# Reshaping a minibinder against phosphoserine phosphatase

The surface this binder covers is a helical stretch of phosphoserine phosphatase from Methanosarcina siciliae, where nonpolar side chains and threonines lie among negatively charged glutamates. The binder is a 73-residue helical miniprotein. All structures and outcomes here are computed, not measured, and may be mistaken.

Target sequence: MISANATENATEEAEKTREQTERALAQSEKTAWDTHEQTEKALKLTELTIERAEITQQIRDIENSLKNFYYPLRDFMDKNSNRKQEEIAYISNNRYLAKEKTSDQFNKFKKGGYNLDNEIFKDLSEYVTQDIKSLENELRTKKKQC

Starting binder: MDPIREILRELAENFPEVGGEAGLERLREILERHVYRRMLSSGEREVSEESIEEEVEPLMEEFKRFLEEARRR

Co-folded model of the target and the binder:
């Protein structure tokens, strides 16, 4: 026959063990939730950072195209410009920076000997003007997104 | 330099918990959306799951490599 004290002590130890197990499970669940929340925040920040890096690269690409092809070409096409062979060679080497339609028209302009008195030049001037306007508007918009 | 690669390195170093199965799946989805948007903005007419996967897989492998490097510290 088990004594009343021994039974009471065994019951008390069983209750303490149950209570400790319940607290450990609650802490484990809180830790898992905190880890999940931090992981989700890290992934969200990563997504936003990638998006910003892409916009920044697009800005740099537009600026590069304007600085190294479009603005020099516009200046070259100005009738009061001092047109040096080195300038048009530089522009020609940067033709890959231009939009396809303008790049193709520049190639016609080049093959025609840079003739400033024909429809090829007139069309090129129009495309360059339109492209600069479009690129500058796009640049303004993308800079606001940063 | 590739800013996405640096972003992935920092993620692996500061939040290695992302390397769990659920985290890797979520990161893959983020990268897939990014690659998809880039392909659309470049005027690509054919944007397929296979072409997206070809761009995303190397990035995921780099991230896993960065995780291994971070563990060795």
């Amino acid at each position: 026959m088990i004594s009343a004290n021994a039974t009471e002590n065994a019951t008390e130890e069983a209750e303490k063990t149950r209570e400790q197990t319940e607290r450990a499970l609650a802490q484990s669940e809180k830790t898992a939730w905190d880890t999940h929340e931090q992981t989700e925040k890290a992934l969200k920040l990563t997504e936003l950072t990638i998006e910003r890096a892409e916009i920044t690269q697009q800005i740099r690409d537009i600026e590069n195209s304007l600085k190294n092809f479009y603005y020099p070409l516009r200046d070259f096409m100005d009738k009061n410009s001092n047109r040096k062979q080195e300038e048009i060679a530089y522009i020609s080497n940067n033709r890959y920076l231009a939009k396809e339609k303008t790049s193709d028209q520049f190639n016609k302009f080049k093959k025609g000997g840079y003739n400033l008195d024909n429809e090829i030049f007139k069309d090129l001037s129009e495309y360059v003007t339109q492209d600069i306007k479009s690129l500058e508007n796009e640049l303004r918009t993308k800079k606001k997104q940063c | 330099m590739d800013p996405i690669r640096e972003i992935l390195r920092e993620l692996a170093e500061n939040f290695p918990e992302v390397g769990g199965e659920a985290g890797l799946e979520r990161l893959r989805e983020i990268l897939e959306r990014h690659v998809y948007r880039r392909m659309l903005s470049s005027g690509e007419r054919e944007v397929s799951e296979e072409s997206i996967e070809e761009e995303v897989e190397p990035l995921m492998e780099e991230f896993k490599r960065f995780l291994e490097e971070a563990r060795r510290r």

At the start, the binder's first helix and the following loop cover target Thr35, Ala42, Leu43, Thr46, Thr49 and Ile50. Its second helix runs along target Glu40, Leu43, Glu47, Ile50 and Glu54. Each variant edits the reference, meaning the best binder so far, and is compared with it.

## 1. Ile7 to Tyr

What happens when Ile7, in the binder's first helix, becomes tyrosine?

Prediction: The variant ranks worse. Isoleucine rests against target Thr49 and Ile50, whereas tyrosine keeps only Thr49, and binder Leu11 loses target Thr46. Binder His34 and Arg37 gain a hydrogen bond and a salt bridge to target Glu54, apparently too little to offset the poorer nonpolar fit.

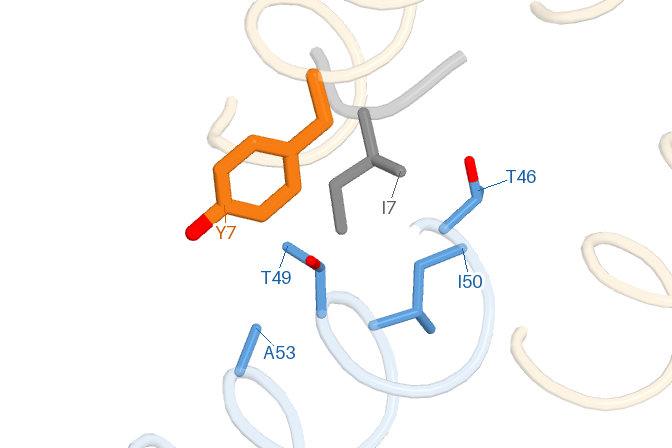
Ile7 to Tyr near target Thr49 and Ile50, with the old side chain gray, the new one orange and target residues blue. Only one of the repeated predictions is pictured each time, with dashes for its possible hydrogen bonds; the text goes by what most predictions agree on, which may be fewer bonds.

## 2. Leu27 to Tyr

How does tyrosine fare in place of Leu27, in the second helix?

Prediction: A far weaker binder is expected. Leucine lies against target Leu43, a pairing of two nonpolar chains. With tyrosine, the complex cannot be modelled reliably, so crowding by the larger ring is only a possible explanation.

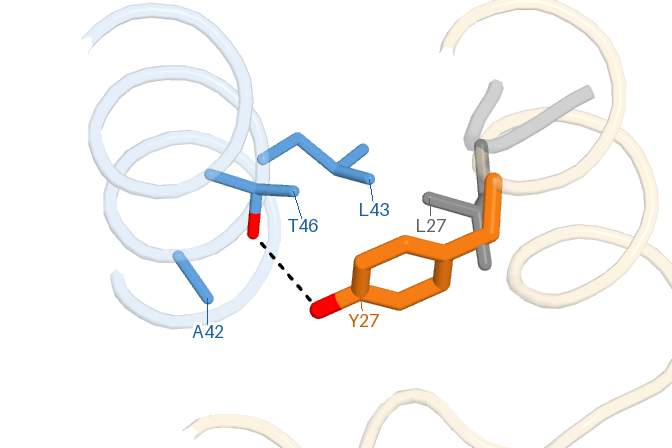
Leu27 to Tyr beside target Ala42, Leu43 and Thr46.

## 3. Ile7 to Ala

What if Ile7 is shortened to alanine?

Prediction: This ranks worse. Alanine still meets target Thr49 but no longer reaches Ile50. Its single methyl group probably buries less nonpolar surface, and no new contact compensates.

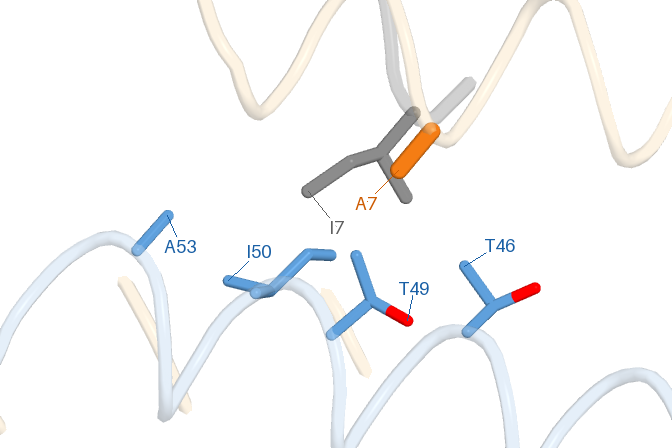
Ile7 to Ala near target Thr49 and Ile50.

## 4. Ile30 to Tyr

What does tyrosine do in place of Ile30, in the second helix?

Prediction: The variant ranks far worse. Isoleucine sits against target Leu43 and Glu47, while the tyrosine version has no dependable placement on the target. The space may be too tight for a rigid ring.

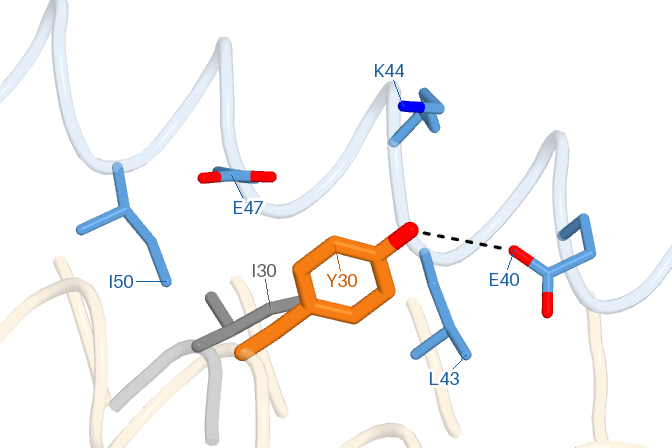
Ile30 to Tyr near target Leu43, Glu47 and Ile50.

## 5. Val18 to Leu and His34 to Arg

What follows from leucine at loop position 18 together with arginine at second-helix position 34?

Prediction: The pair is expected to give a weaker binder. Leu18 keeps valine's contact with target Leu43 and adds Thr39. Histidine touches target Ile50 and Glu54; arginine touches Glu47, Ile50 and Glu51 and forms a salt bridge with Glu54. Binder Leu11 loses target Ala42. These mostly richer contacts do not explain the decline, and neither edit can be singled out.

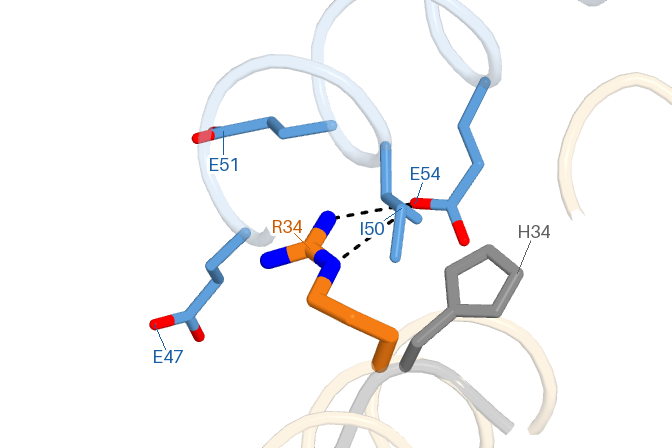
His34 to Arg among target Glu47, Ile50, Glu51 and Glu54.

## 6. Leu27 to His

How does the binder respond to histidine at position 27?

Prediction: It ranks far worse. Histidine retains target Leu43 and adds contact with Thr46, including a hydrogen bond. Its neighbours shift, however: binder Val18 and Ile30 leave target Leu43 for Thr39 and Thr46, Glu17 loses target Thr35, and Phe15 gains target Lys41. As with tyrosine, a polar ring seems a poor match for the nonpolar cluster around Leu43.

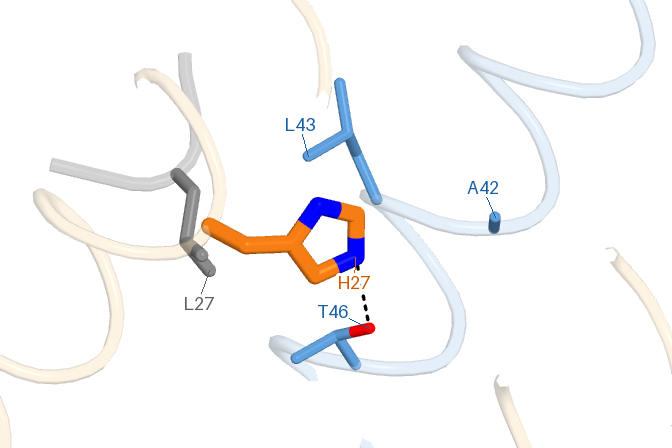
Leu27 to His beside target Leu43 and Thr46.

## 7. Ile30 to Leu and Arg38 to Tyr

What comes of these two edits along the second helix?

Prediction: The ranking is about the same, so the reference stays. Leu30 preserves contact with target Leu43 and Glu47 and adds Thr46. Arg38 only grazes target Glu54, and tyrosine makes no lasting contact. Binder His34 and Arg37 again bond to Glu54. Leucine's similar size and chemistry plausibly let it stand in for isoleucine.

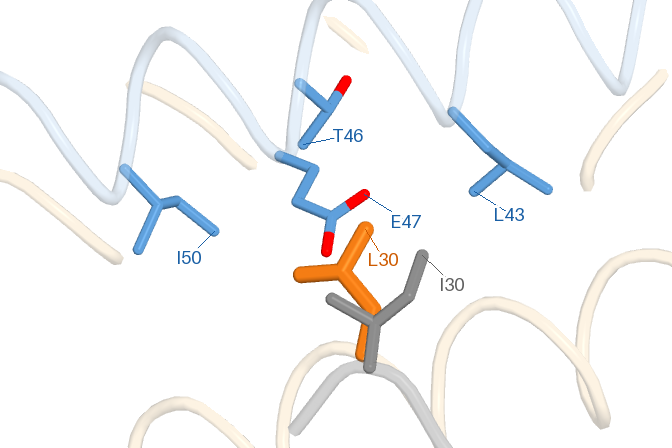
Ile30 to Leu near target Leu43, Thr46 and Glu47.

## 8. Leu31 to Lys

What is the effect of lysine in place of Leu31, in the second helix?

Prediction: This is expected to be a much weaker binder. Leucine only brushes target Ile50, yet lysine leaves the binding arrangement uncertain. A charge here may disturb the nonpolar interface or the binder's own fold.

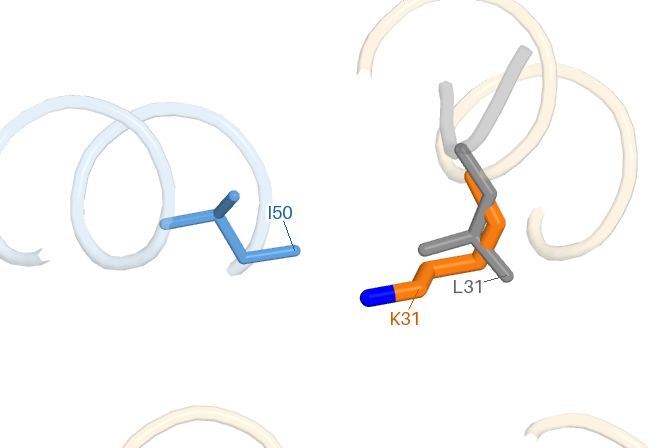
Leu31 to Lys near target Ile50.

## 9. Ile7 to Phe and His34 to Arg

What if phenylalanine at position 7 accompanies arginine at 34?

Prediction: Together they rank far worse. Both original residues touch target Ile50, so the edits alter its surroundings from two helices at once. No trustworthy complex emerges, leaving the new contacts and each edit's share unknown.

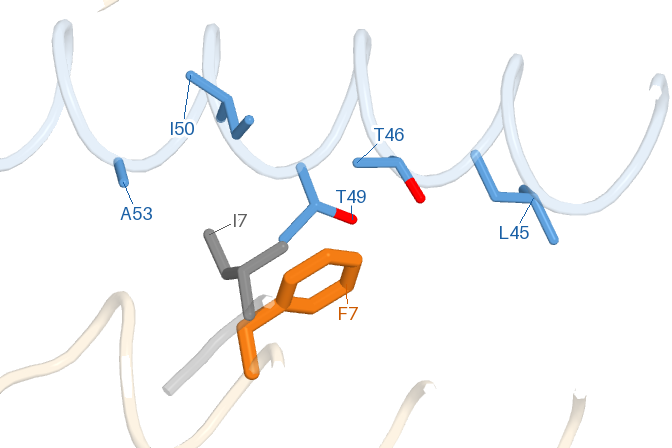
Ile7 to Phe near target Thr46, Thr49 and Ile50.

## 10. Arg33 to Lys

What happens when Arg33, in the second helix, becomes lysine?

Prediction: The variant ranks better and becomes the reference. Lysine keeps the positive charge and the salt bridge to target Glu47. Meanwhile, binder His34 gains a hydrogen bond and Arg37 a salt bridge to target Glu54. These may help, but they also appear in variants 1 and 7, so they are not a full explanation.

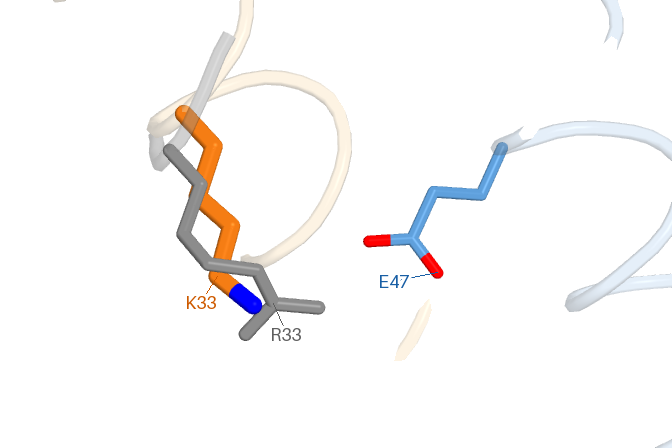
Arg33 to Lys beside target Glu47.

## 11. His34 to Arg and Val47 to Phe

How does arginine at 34 fare alongside phenylalanine at binder loop position 47?

Prediction: A far weaker binder is expected. Arginine keeps histidine's contacts with target Ile50 and Glu54, replacing the hydrogen bond to Glu54 with a salt bridge. Neither valine nor phenylalanine engages the target steadily. The contacts do not account for the drop. Every variant with Arg34 ranks worse, though each carries a second edit.

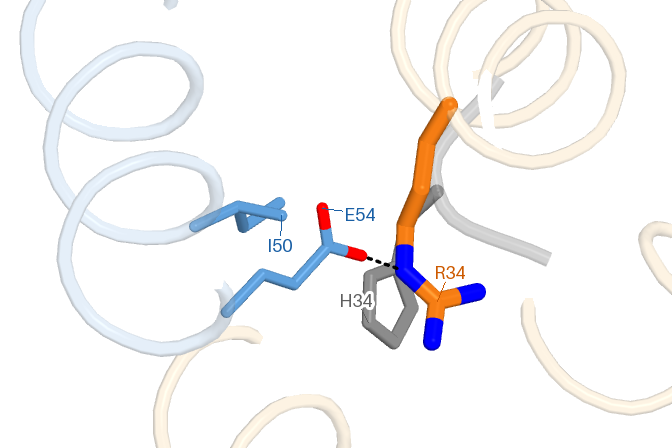
His34 to Arg beside target Ile50 and Glu54.

## 12. Arg37 to Ala

What does alanine do in place of Arg37, in the second helix?

Prediction: It ranks worse. Arginine's salt bridge to target Glu54 disappears, alanine makes no steady contact, and binder His34 loses its hydrogen bond to the same glutamate. This suggests that the long, positive side chain helps secure both interactions.

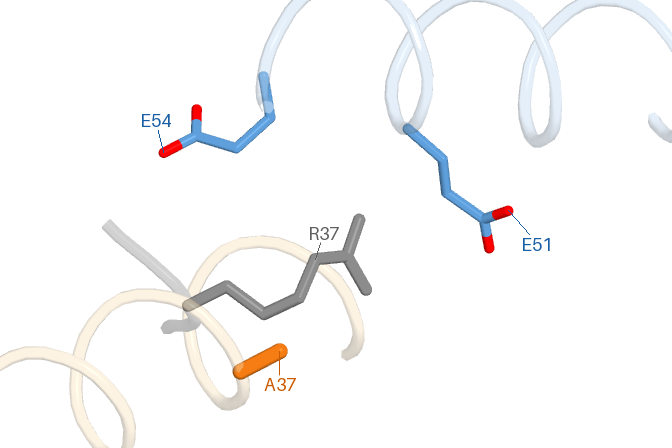
Arg37 to Ala near target Glu51 and Glu54.

## 13. Ser41 to Trp and Val56 to Ala

What results from tryptophan at 41, in the second helix, with alanine at 56, in the third?

Prediction: This is expected to be a stronger binder, and both edits join Lys33 in the reference. Serine has no steady target contact, but tryptophan nestles against target Gln58, Asp61, Ile62, Glu138 and Lys142, hydrogen bonding to Asp61. Its broad ring can bury surface while its NH serves as a donor.

Binder Arg37 also settles against target Glu54, while Lys33 loses its salt bridge to target Glu47. Position 56 makes no steady contact before or after. Tryptophan is the likelier contributor, although the edits are not tested separately.

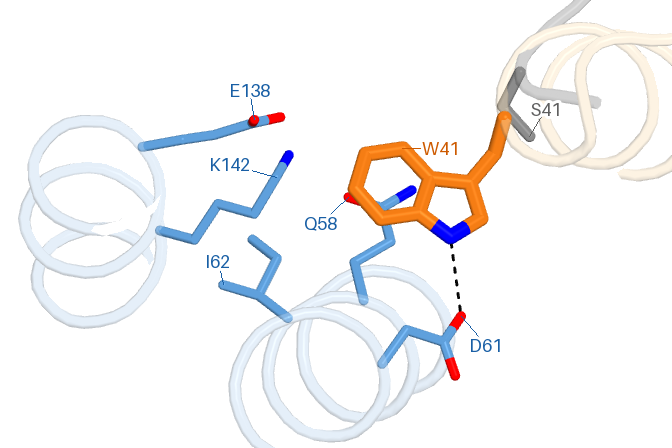
Ser41 to Trp among target Gln58, Asp61, Ile62, Glu138 and Lys142.

## 14. Ile7 to Val and Ile30 to Asp

What if these two isoleucines become valine and aspartate?

Prediction: The variant ranks far worse. Val7 keeps target Thr49 but loses Ile50, and Asp30 only skims target Leu43, Glu47 and Ile50. Binder Leu11 and Leu27 lose target Ala42 and Leu43 respectively, while Phe15 gains target Leu45 and Glu17 moves from target Thr35 to Thr39. Lost nonpolar contact and a negative charge near Glu47 could both contribute.

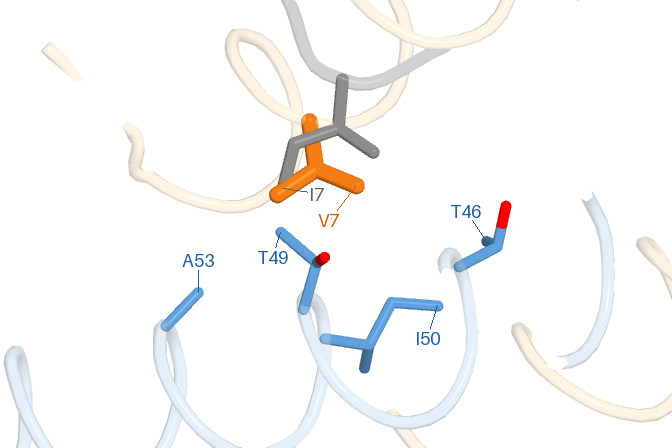
Ile7 to Val near target Thr49 and Ile50.

## 15. Ile7 to Trp

How does tryptophan fare at position 7?

Prediction: It ranks about level and is not kept. Tryptophan gives up target Ile50 but covers Leu45, Thr46 and Thr49, with a hydrogen bond to Thr46. Binder Glu17 gains target Thr39, while Leu11 loses Thr46 and both Val18 and Leu27 lose Leu43. Gains and losses seem to cancel, so bulk alone cannot explain the earlier results here.

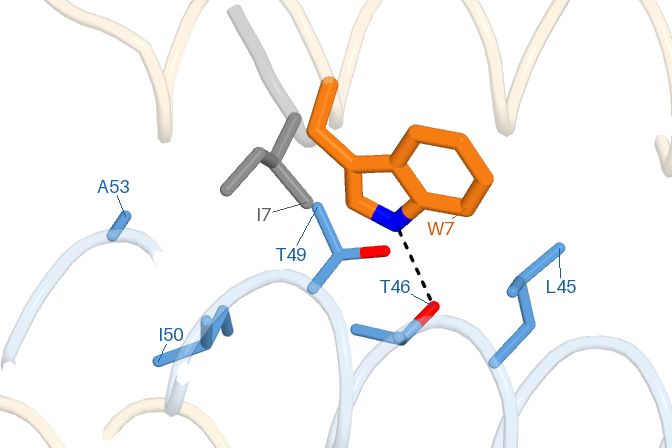
Ile7 to Trp beside target Leu45, Thr46 and Thr49.

## 16. Glu17 to Lys and Arg26 to Asn

What follows from lysine at loop position 17 with asparagine at second-helix position 26?

Prediction: The ranking is essentially unchanged, and the reference stays. Lys17 drops glutamate's contact with target Thr35. Asn26 still touches target Leu43 but, being neutral, loses arginine's salt bridge to Glu40. These interactions appear dispensable together, perhaps because water competes for them at the interface's edge.

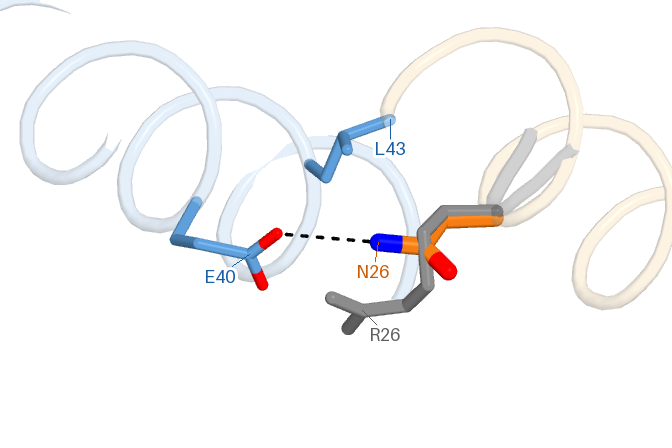
Arg26 to Asn near target Glu40 and Leu43.

## 17. Arg37 to Lys and Trp41 to Tyr

What happens with lysine at 37 and tyrosine at 41?

Prediction: The combination ranks worse. Lys37 forms salt bridges with target Glu51 and Glu54 but no longer lies snugly against Glu54. Binder Lys33 gains bridges to target Glu47 and Glu51. Tyr41 retains only target Gln58, losing the rest of tryptophan's patch and its hydrogen bond. Extra charge pairs apparently cannot replace that close fit, though neither edit is isolated.

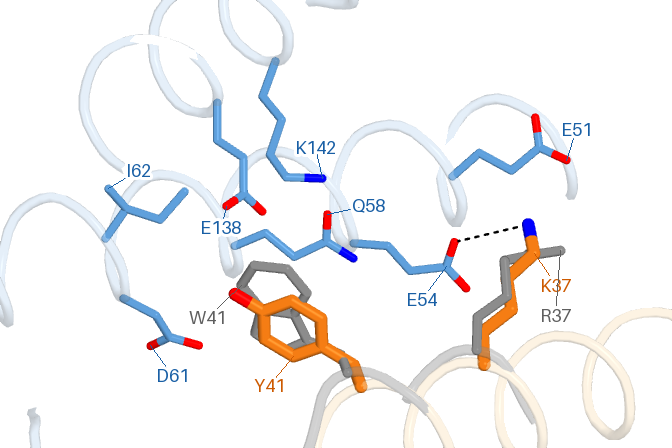
Trp41 to Tyr and Arg37 to Lys, with target Glu51, Glu54, Gln58, Asp61 and Ile62.

## 18. Leu31 to Gln

How does the binder respond to glutamine at position 31?

Prediction: It ranks much the same, and leucine stays. Both side chains make only glancing contact with target Ile50. Since neutral glutamine is tolerated, lysine's effect may stem from charge rather than polarity alone, although the two are tested on different references.

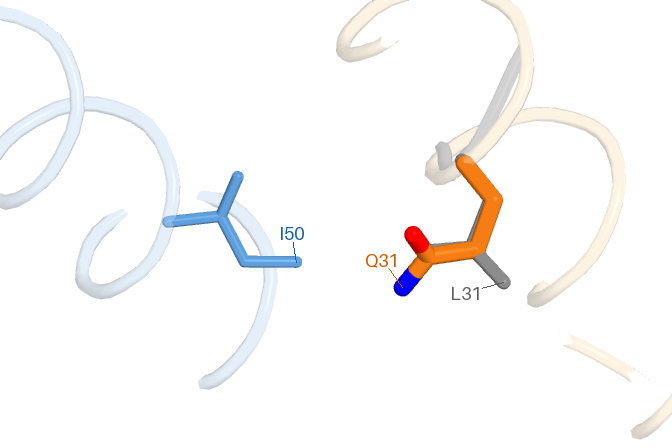
Leu31 to Gln near target Ile50.

## What does this target want from a binder?

The best design is variant 13, carrying Arg33 to Lys, Ser41 to Trp and Val56 to Ala. It ranks far better than the start, and its interface is modelled with confidence.

Final binder: MDPIREILRELAENFPEVGGEAGLERLREILEKHVYRRMLWSGEREVSEESIEEEAEPLMEEFKRFLEEARRR

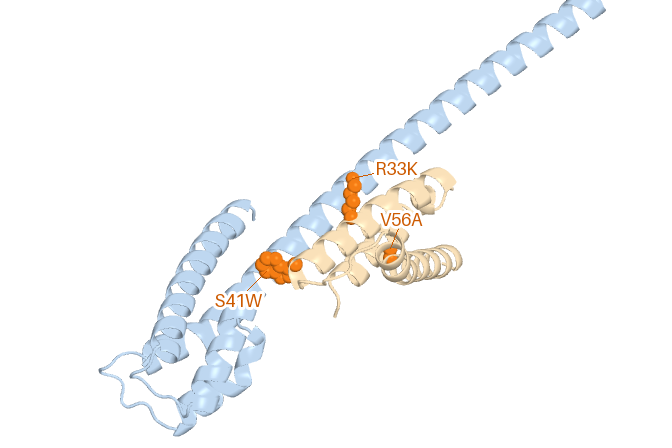
The final complex, with the target pale blue, the binder pale orange and side chains that differ from the start as orange spheres.

The predictions favor nonpolar cover over target Ala42, Leu43, Thr46, Thr49 and Ile50. Binder Ile4, Leu11 and Phe15 supply part of it, though they are never varied. Position 7 suits isoleucine, with tryptophan about equal. Position 27 favors leucine, and position 30 isoleucine or probably leucine.

Further along, the predictions favor Lys33, with His34 and Arg37 holding target Glu54, and Trp41 spanning the patch around target Asp61 and Ile62. Positions 17, 26 and 38 appear more forgiving.

They argue against polar rings at binder position 27, tyrosine at 30, lysine at 31, alanine or tyrosine at 7, and alanine at 37. Asp30, Arg34 and Tyr41 are also suspect, though seen only in paired edits. Added salt bridges and hydrogen bonds are no guarantee of a better rank, especially when the surrounding fit suffers.